The starting design is an antibody Fv modelled against UPF0122 protein DBX62_10290 from Clostridia. Its heavy chain sits over the target's N-terminus, while its light chain lies across several helices and an acidic loop.

Target sequence: MDKRLRLGLLLDWYGALLTDRQRATLEQSLNEDCSLAEIAEREGVSRQAVRDAILRGEDQLEQYEAKLGFLARDMALIASINEMRKNSADEDMQKGLDALIERIEGNNGI

Starting design: VH: EVQLVQSGAEVKKPGASVKVSCKASGYTFTDLDVHWVRQAPGQGLEWMGRIDPEDGDTNYAQKFQGRVTMTRDTSISTAYMELSRLRSDDTAVYYCARSDGAYWGQGTLVTVSS VL: QSVLTQPPSVSEAPRQRVTISCSGSSSLIRGSRMHWYQQLPGKAPKLLIYYKGYRRAGVSDRFSGSKSGTSASLAISGLQSEDEADYYCAASRPKLFLWVFGGGTKLTVL

The two are predicted to dock like this:
Amino acid sequence: MDKRLRLGLLLDWYGALLTDRQRATLEQSLNEDCSLAEIAEREGVSRQAVRDAILRGEDQLEQYEAKLGFLARDMALIASINEMRKNSADEDMQKGLDALIERIEGNNGI
Amino acid sequence: EVQLVQSGAEVKKPGASVKVSCKASGYTFTDLDVHWVRQAPGQGLEWMGRIDPEDGDTNYAQKFQGRVTMTRDTSISTAYMELSRLRSDDTAVYYCARSDGAYWGQGTLVTVSS
Amino acid sequence: QSVLTQPPSVSEAPRQRVTISCSGSSSLIRGSRMHWYQQLPGKAPKLLIYYKGYRRAGVSDRFSGSKSGTSASLAISGLQSEDEADYYCAASRPKLFLWVFGGGTKLTVL
């Protein structure tokens, strides 16, 4: 999985477990078009401090995923559903499997 | 500065194959997936597939399954898309794009003429 | 048939405001990162609005995006002749590693 995409999905799942400041820093880094300098100016800290905070926040997201595994579970379910879909010629079954995938896609965040 | 630079236009006969290259610069090539999108003349954008440059994992649109192969060479930061058994309705501009959607190649016109 | 539906064309007078809609299932819209592209004739698509309605750096603040329920919307205020282009909504479906494009909307500035 694309590293930036993965971290963005982990931020979606676990962002509510971060402090407001940590979440805002990661949102700027992963989802907004903000340079380290722009983030540093907004937060009143050095660029290195911003870089260090981003790395710690990304590590924290990975630690939550290691303990909770919500993204890994979703990806495993989708993979299994896609395999079932590929092996089925029943159009009604395929539609039901597509609906399950959509439900999993729609469930983001704690 | 991030850039995706594609190979030049191609003219092919029906039944042939085409391989389009997409050279990335200005970022760590293995950090972001590369997507391939085509656009037939006067038509909309059509997603073809993606490749993860780190491990070579791929995902193809069902329409192209069995005809498309996406590869990469990490030593030269280049992604490739190969489309086989070409037919006239494969005439299109082919784009590579980074997975964030922010950077696109300039496009490669592939003309399939009978 | 696209799973994201856009009007084939919209038109509005210079200096006015136009909204371009992009409709899909609630699950698709909620579970996806929604993007908007401008495409000028003979050019690659240019990302305008992405994810939660973030505007890409260098894009005029006349462009704004929103997402709710079963739809996403691109709004363009202060219309200029240079805004005449094709506009595409796109859903990045990260858990499926794929993109879905709307059919496109041709904007004419009358």
């Amino acid at each position: 999985m694309d590293k930036r995409l993965r971290l963005g999905l982990l931020l979606d799942w676990y962002g509510a477990l971060l402090t407001d400041r940590q979440r805002a820093t990661l949102e700027q880094s992963l989802n907004e078009d903000c340079s380290l300098a722009e983030i540093a100016e907004r937060e009143g800290v050095s660029r290195q401090a911003v870089r260090d905070a981003i790395l710690r926040g990304e590590d924290q997201l990975e630690q939550y995923e290691a303990k909770l595994g919500f993204l890994a579970r979703d990806m495993a379910l989708i993979a299994s559903i896609n395999e079932m879909r590929k092996n089925s010629a029943d159009e009604d079954m395929q539609k039901g499997l597509d609906a399950l995938i959509e439900r999993i896609e729609g469930n983001n965040g704690i | 500065e991030v850039q995706l630079v594609q190979s030049g236009a191609e003219v092919k006969k029906p039944g042939a194959s085409v391989k389009v290259s997409c050279k990335a610069s200005g970022y760590t090539f293995t950090d972001l997936d590369v997507h391939w999108v085509r656009q037939a003349p006067g038509q909309g954008l059509e997603w073809m597939g993606r490749i993860d440059p780190e491990d070579g994992d791929t995902n193809y649109a069902q329409k192209f399954q069995g005809r498309v192969t996406m590869t990469r060479d990490t030593s030269i930061s280049t992604a490739y898309m190969e489309l086989s058994r070409l037919r006239s309705d494969d005439t299109a501009v082919y784009y590579c794009a980074r997975s964030d959607g922010a950077y696109w190649g300039q496009g490669t016109l592939v003309t399939v003429s009978s | 048939q696209s799973v994201l539906t856009q009007p084939p064309s919209v038109s509005e007078a210079p200096r006015q405001r136009v909204t371009i809609s992009c409709s899909g299932s609630s699950s698709l819209i909620r579970g996806s990162r929604m993007h908007w592209y401008q495409q000028l004739p003979g050019k690659a698509p240019k990302l305008l609005i992405y994810y939660k309605g973030y505007r890409r750096a260098g894009v005029s603040d006349r462009f704004s995006g929103s997402k709710s329920g079963t739809s996403a919307s691109l709004a363009i205020s202060g219309l200029q002749s240079e805004d005449e282009a094709d506009y595409y909504c796109a859903a990045s479906r990260p858990k499926l590693f794929l993109w879905v494009f709307g059919g496109g909307t041709k904007l004419t500035v009358l």

All structures and effects on binding described here are computed predictions, not laboratory measurements. Binder residues carry H: or L: for the heavy or light chain, and target residues have no prefix. Numbering is sequential along each chain and follows no antibody scheme.

## Trial 1

L:Ser27Gly removes a side chain resting against Glu102, and L:Tyr51Phe alters one that hydrogen-bonds to Asp12 and touches Asn31. This variant is predicted to fall far short of the starting design, which is kept. It cannot be placed reliably on the target, so the lost tyrosine hydroxyl is only a possible cause.

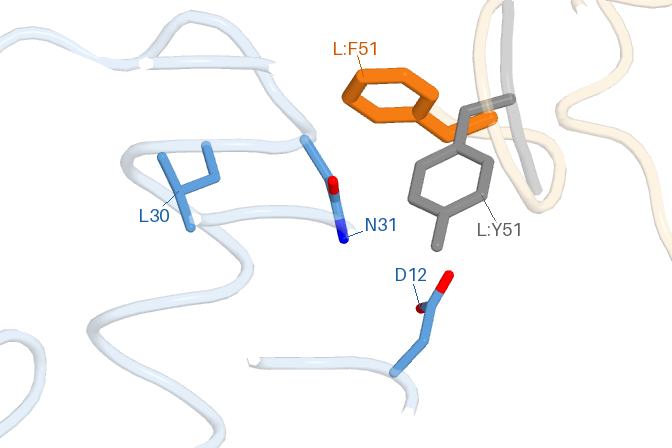
L:Tyr51Phe is shown near Asp12, Leu30 and Asn31, with the old side chain gray, the new one orange and target residues blue. These views use one predicted model apiece and draw its polar contacts as dashes; a bond that most other predictions lack is treated as absent in the text.

## Trial 2

L:Ala57Asn changes a residue grazing Asp33, and L:Leu96Tyr one lying against Ile101 and Glu105. The prediction is greatly reduced binding, and both are dropped. No dependable pose emerges, though tyrosine may fit poorly where leucine meets the helix.

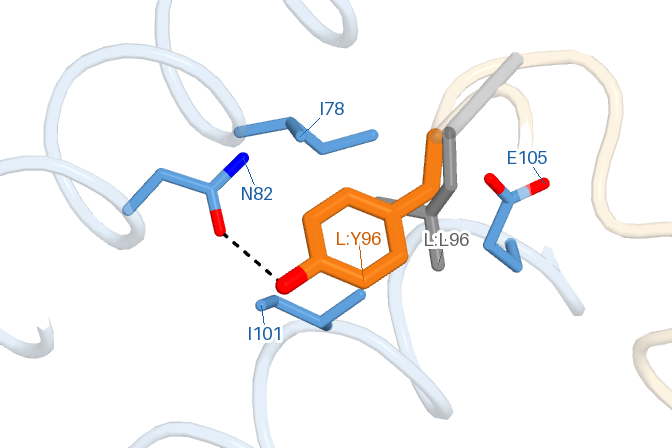
L:Leu96Tyr is shown with Ile78, Asn82, Ile101 and Glu105.

## Trial 3

H:Val34Ile alters a residue without steady target contact, and H:Ser99Thr one that hydrogen-bonds to Asp2. The variant is expected to bind less tightly than the starting design and is set aside. Threonine only brushes Asp2, and the salt bridges from H:Asp31 to Lys3 and H:Asp100 to Arg4 disappear. The added bulk may unsettle the loops holding the target's N-terminus.

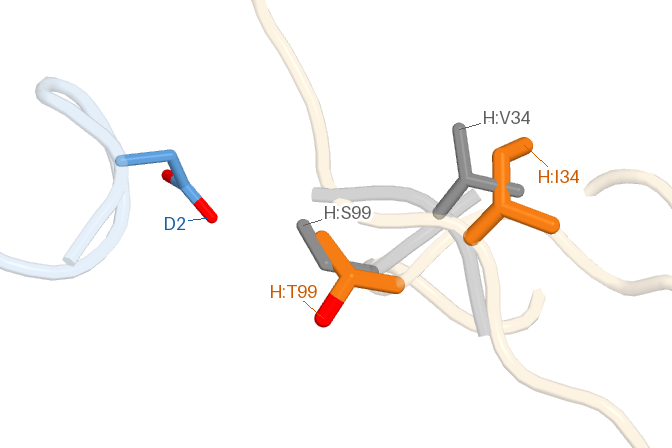
H:Ser99Thr and H:Val34Ile are shown with Asp2.

## Trial 4

H:Leu32Asn and L:Phe97Pro replace hydrophobic residues, the first against Asp2 and Arg4, the second against Met1 and Met75. L:Arg56Tyr changes a marginal contact with Asp33, and L:Arg93Asn removes the charge paired with Glu105. The modelled binder is likely far looser than the starting design, which stays. Its placement is uncertain, and no single substitution can be blamed.

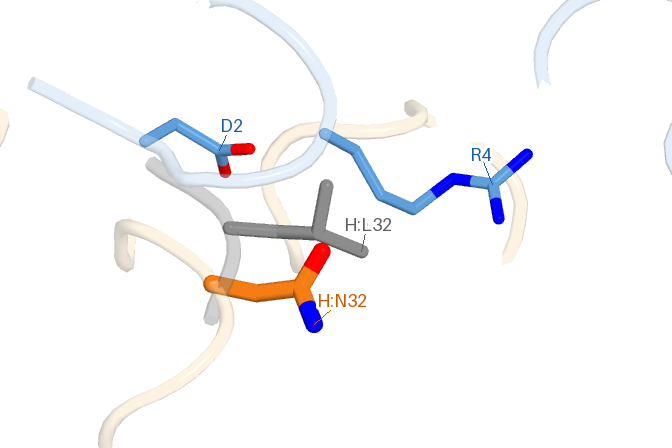
H:Leu32Asn is shown with Asp2 and Arg4.

## Trial 5

L:Arg93His replaces the salt-bridge partner of Glu105. L:Lys95Ser shortens a lysine that lies along Met75 and Ile78, pairs with Asp74 and hydrogen-bonds near the target's C-terminus. Predicted binding is impaired, and neither is kept. Both new residues hydrogen-bond to Glu105, the pose shifts, and light-chain tyrosines lose hold of Asn31. Serine is probably too short to fill the lysine's site.

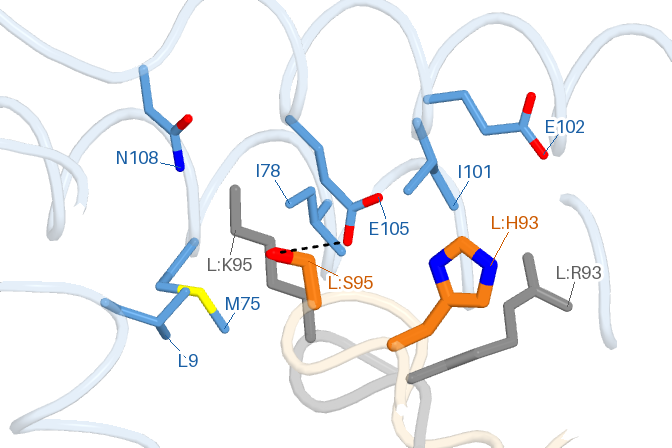
L:Lys95Ser and L:Arg93His are shown with Met75, Ile78, Glu105 and neighbouring target residues.

## Trial 6

H:Val34Ile and H:Ser99Thr return with H:Leu32Asp, beside Asp2 and Arg4, and L:Tyr54Asn, whose tyrosine hydrogen-bonds to Glu27 and covers Asn31 and Glu32. In the prediction this binder underperforms the starting design, which is retained. H:Asp32 pairs with Arg4 but sits near the like charge of Asp2, and L:Asn54 makes no lasting contact. H:Thr99 keeps the Asp2 hydrogen bond this time, yet H:Asp31 again loses its bridge to Lys3. Repulsion and lost contacts may outweigh the new pairing.

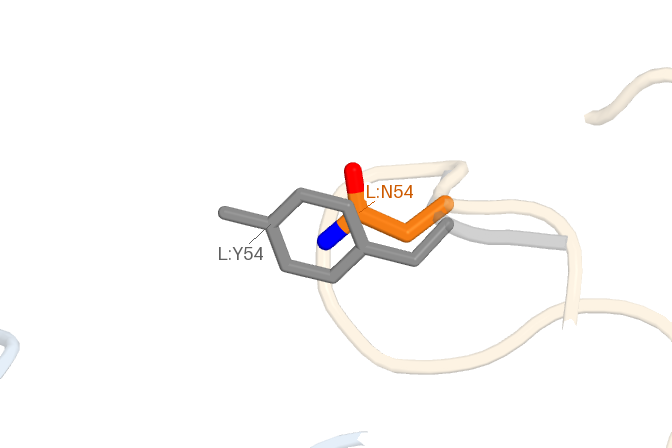
L:Tyr54Asn is shown with the old binder laid onto the new pose and no target residue close enough to draw.

## Trial 7

H:Leu32His replaces the leucine against Asp2 and Arg4, and L:Lys95Thr the lysine reaching Asp74. The computed result is reduced binding, so both are discarded. Histidine touches only Arg4. Threonine meets Met75, Ile78 and Glu105 but not Asp74, and neighbouring L:Leu96 leaves Ile101 and Glu105. Insufficient reach at L:95 is again a plausible cause.

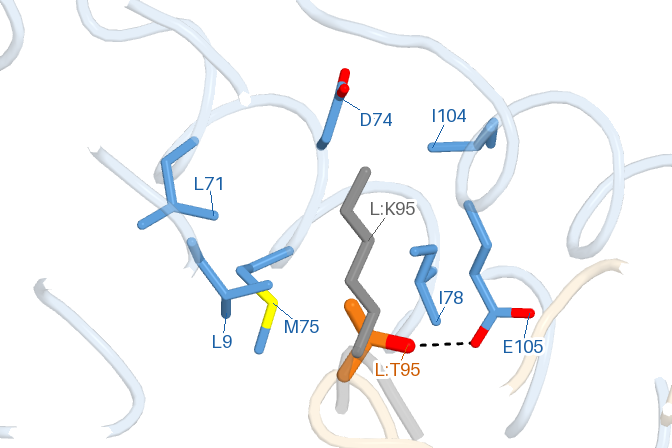
L:Lys95Thr is shown with target residues including Asp74, Met75, Ile78 and Glu105.

## Trial 8

H:Leu32Tyr and H:Asp33Phe place rings where leucine touches Asp2 and Arg4 and where aspartate's backbone hydrogen-bonds to Asp2. They come with L:Arg56Phe, at the edge of Asp33, and L:Lys95Ser, which removes the partner of Asp74. The variant is expected to bind much less tightly than the starting design and is dropped. The model settles on no clear arrangement, so contacts cannot explain the loss.

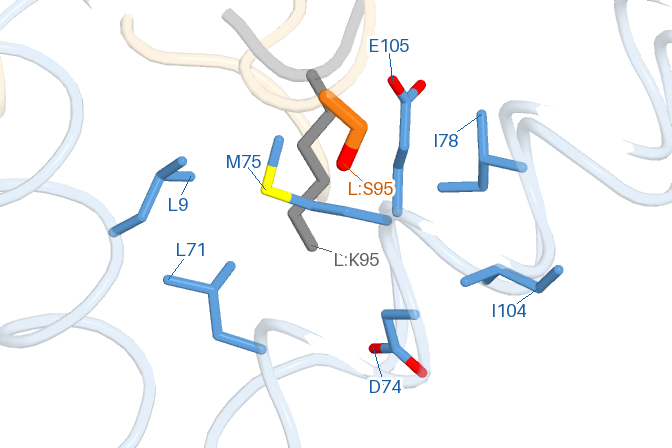
L:Lys95Ser is shown with target residues including Leu71, Asp74, Met75 and Ile78.

## Trial 9

L:Arg33Ile and L:Tyr51Ala remove side chains bonded to Asp12, L:Arg93His alters the partner of Glu105, and H:Ser99Asp replaces the serine bonded to Asp2. This binder is predicted to be far looser, leaving the starting design in place. Its pose is unresolved, but losing positive charge and adding negative charge would plausibly suit these acidic sites badly.

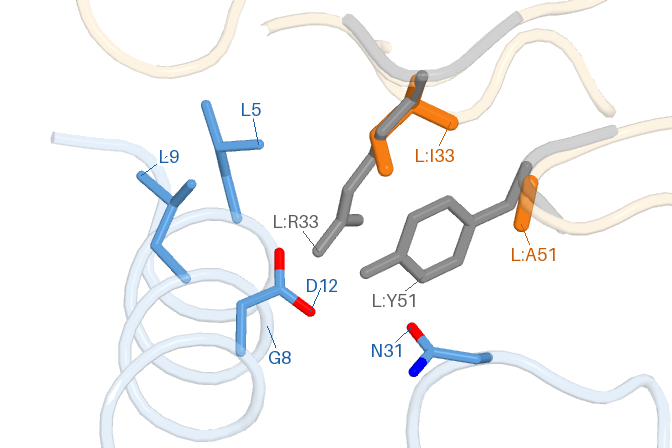
L:Arg33Ile and L:Tyr51Ala are shown near Leu5, Gly8, Leu9, Asp12 and Asn31, with the variant laid onto the earlier design's pose.

## Trial 10

H:Leu32Phe and H:Ser99Phe enlarge residues that contact Asp2. L:Leu96Ile reshapes the side chain against Ile101 and Glu105, and L:Arg30Gln changes one with no stable partner. Modelled binding is severely impaired, and none is carried forward. There is no trustworthy structure to inspect, although phenylalanine in place of a small hydrogen-bonding serine could crowd Asp2.

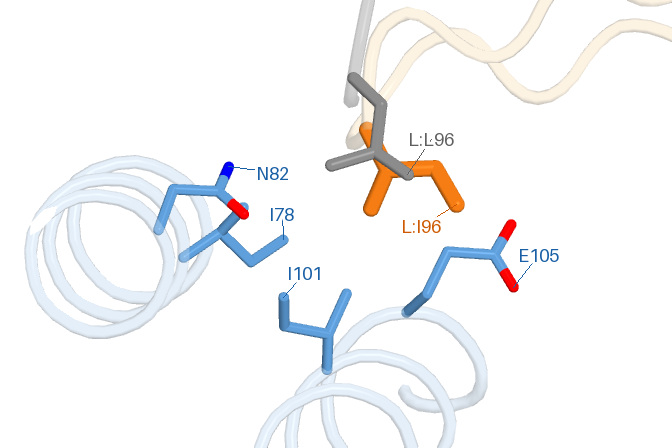
L:Leu96Ile is shown with Ile78, Asn82, Ile101 and Glu105.

## Trial 11

H:Leu32Tyr replaces the leucine against Asp2 and Arg4, and L:Lys95Tyr the lysine that runs past Met75 and Ile78 to Asp74. This binder is predicted to outperform the starting design and becomes the best design so far.

H:Tyr32 rests against Arg4 and hydrogen-bonds to it. L:Tyr95 lies among Leu71, Asp74, Met75, Ile78 and Glu105 and hydrogen-bonds to Trp13. Salt bridges to Asp74, Lys3 and Arg4 are lost, while L:Arg56 gains one to Asp33. A large ring with a polar tip probably fills the partly hydrophobic site at L:95 better than lysine, serine or threonine, though neither tyrosine is tested alone. H:Leu32Tyr also appears in trial 8, a reminder that a substitution cannot be judged apart from its companions.

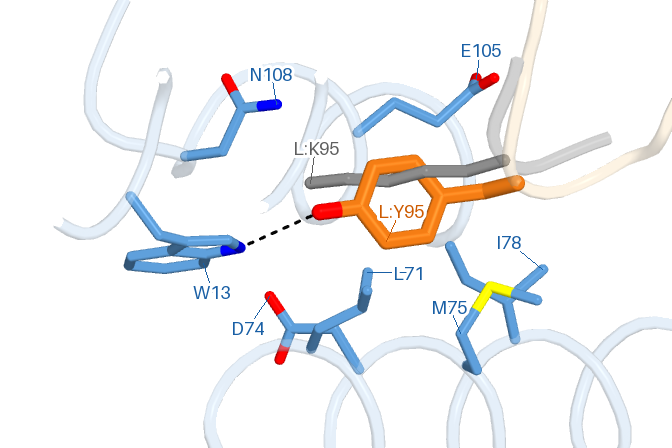
L:Lys95Tyr is shown with Trp13, Leu71, Asp74, Met75, Ile78, Glu105 and Asn108.

## Trial 12

H:Asp33Lys reverses a charge beside Asp2. L:Pro94Tyr, L:Leu96Lys and L:Phe97Ile alter a loop whose proline touches Leu5 and Leu9, whose leucine now touches Ile78 and Ile101, and whose phenylalanine touches Met75. The prediction is sharply reduced binding, so the trial 11 design stands. No credible pose is found; releasing the proline's constraint or putting a charge on a hydrophobic patch may contribute.

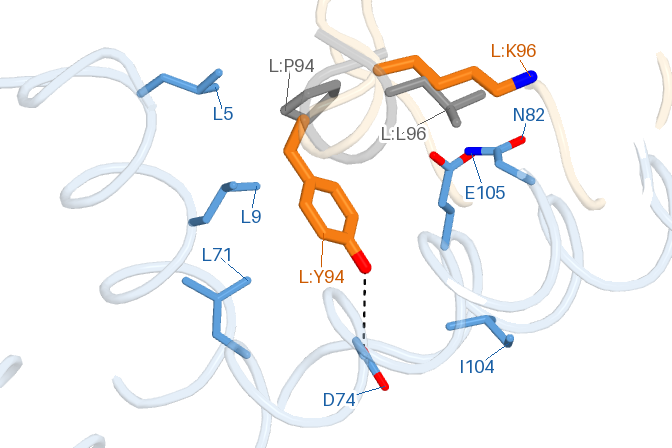
L:Pro94Tyr and L:Leu96Lys are shown with target residues including Leu5, Leu9, Asn82 and Glu105.

## Trial 13

L:Tyr54Leu replaces the tyrosine at Glu27, Asn31 and Glu32, and L:Leu96Ala trims the leucine against Ile78 and Ile101. The variant is expected to bind less tightly than the best design so far and is not kept. L:Leu54 touches Glu27 without a hydrogen bond, and L:Ala96 loses steady contact. Polar bonds gained elsewhere apparently fail to make up for these losses.

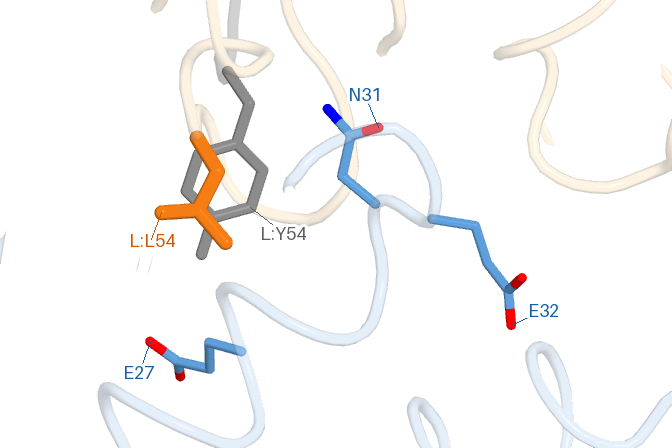
L:Tyr54Leu is shown with Glu27, Asn31 and Glu32.

## Trial 14

L:Arg33Tyr replaces an arginine that pairs with Asp12 and hydrogen-bonds to the Gly8 backbone, and L:Arg55Ser one with no consistent contact. Predicted binding is improved, making this the best design so far. L:Tyr33 holds Asp12 through a hydrogen bond while lying against Leu5, Leu9 and Ile110. The L:Ser55 backbone bonds to Asn31, and H:Asp31 regains its bridge to Lys3. Tyrosine may help by serving both the acid and its hydrophobic surroundings, but either substitution could contribute.

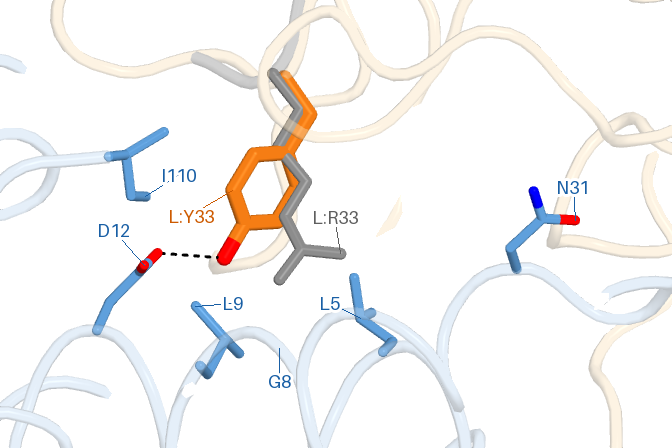
L:Arg33Tyr is shown with Leu5, Gly8, Leu9, Asp12, Asn31 and Ile110.

## Trial 15

H:Asp100Ser replaces an aspartate that now pairs with Arg4 again but lies near the like-charged Glu32, and H:Ala102Ser an alanine just reaching Glu32. L:Arg30Gly removes a side chain skimming Glu102, Gly106 and Ile110, while L:Gly53Arg adds one where there is no steady contact. This binder is predicted to outperform the best design so far, and all of its substitutions are kept.

H:Ser100 hydrogen-bonds to Arg4 and H:Ser102 to Glu32, whereas the new light-chain residues make little or no contact. Neutral hydroxyls may suit a site where opposite target charges lie close together, although their effect is not isolated.

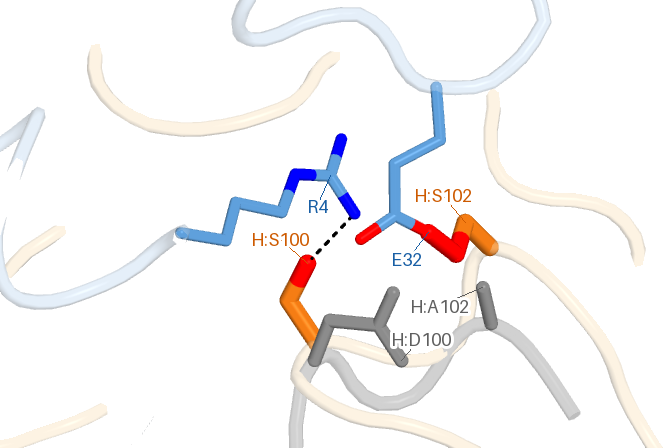
H:Ala102Ser and H:Asp100Ser are shown with Arg4 and Glu32.

## The resulting design and what the target favors

The best design overall comes from trial 15 and is predicted to bind far better than the start, with a confidently modelled interface. It carries H:Leu32Tyr, H:Asp100Ser, H:Ala102Ser, L:Arg30Gly, L:Arg33Tyr, L:Gly53Arg, L:Arg55Ser and L:Lys95Tyr.

Final design: VH: EVQLVQSGAEVKKPGASVKVSCKASGYTFTDYDVHWVRQAPGQGLEWMGRIDPEDGDTNYAQKFQGRVTMTRDTSISTAYMELSRLRSDDTAVYYCARSSGSYWGQGTLVTVSS VL: QSVLTQPPSVSEAPRQRVTISCSGSSSLIGGSYMHWYQQLPGKAPKLLIYYKRYSRAGVSDRFSGSKSGTSASLAISGLQSEDEADYYCAASRPYLFLWVFGGGTKLTVL

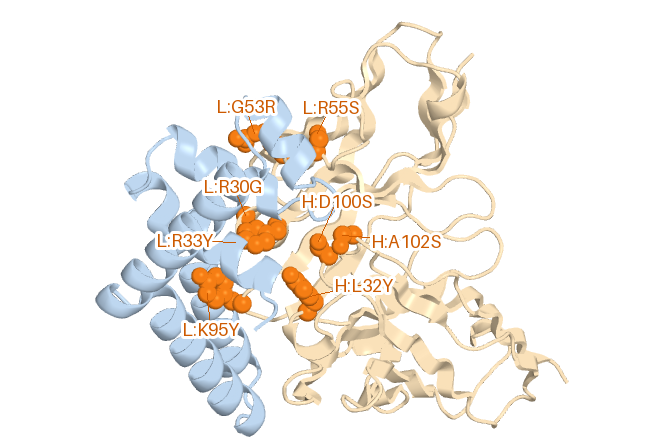
The whole final complex is shown with the target pale blue, the binder pale orange and side chains that differ from the start as orange spheres.

The predictions favor tyrosine where a side chain can both cover surface and form a hydrogen bond: L:95 among Trp13, Leu71, Met75 and Ile78, and L:33 beside Leu5, Leu9 and Asp12. They also favor keeping L:Tyr51 at Asp12, L:Tyr54 at Glu27 and L:Arg93 at Glu105, with L:Pro94, L:Leu96 and L:Phe97 against the hydrophobic helix faces. On the heavy chain, the preferred arrangement has H:Tyr32 along Asp2 to Arg4, H:Asp31 paired with Lys3, and serines at H:99, H:100 and H:102 bonding to Asp2, Arg4 and Glu32.

The predictions argue against short side chains at L:95, loss of tyrosine at L:51 or L:54, larger residues at H:99, and the replacements tried for L:Arg93 and L:Leu96. Because every trial combines substitutions, each of these preferences remains an inference.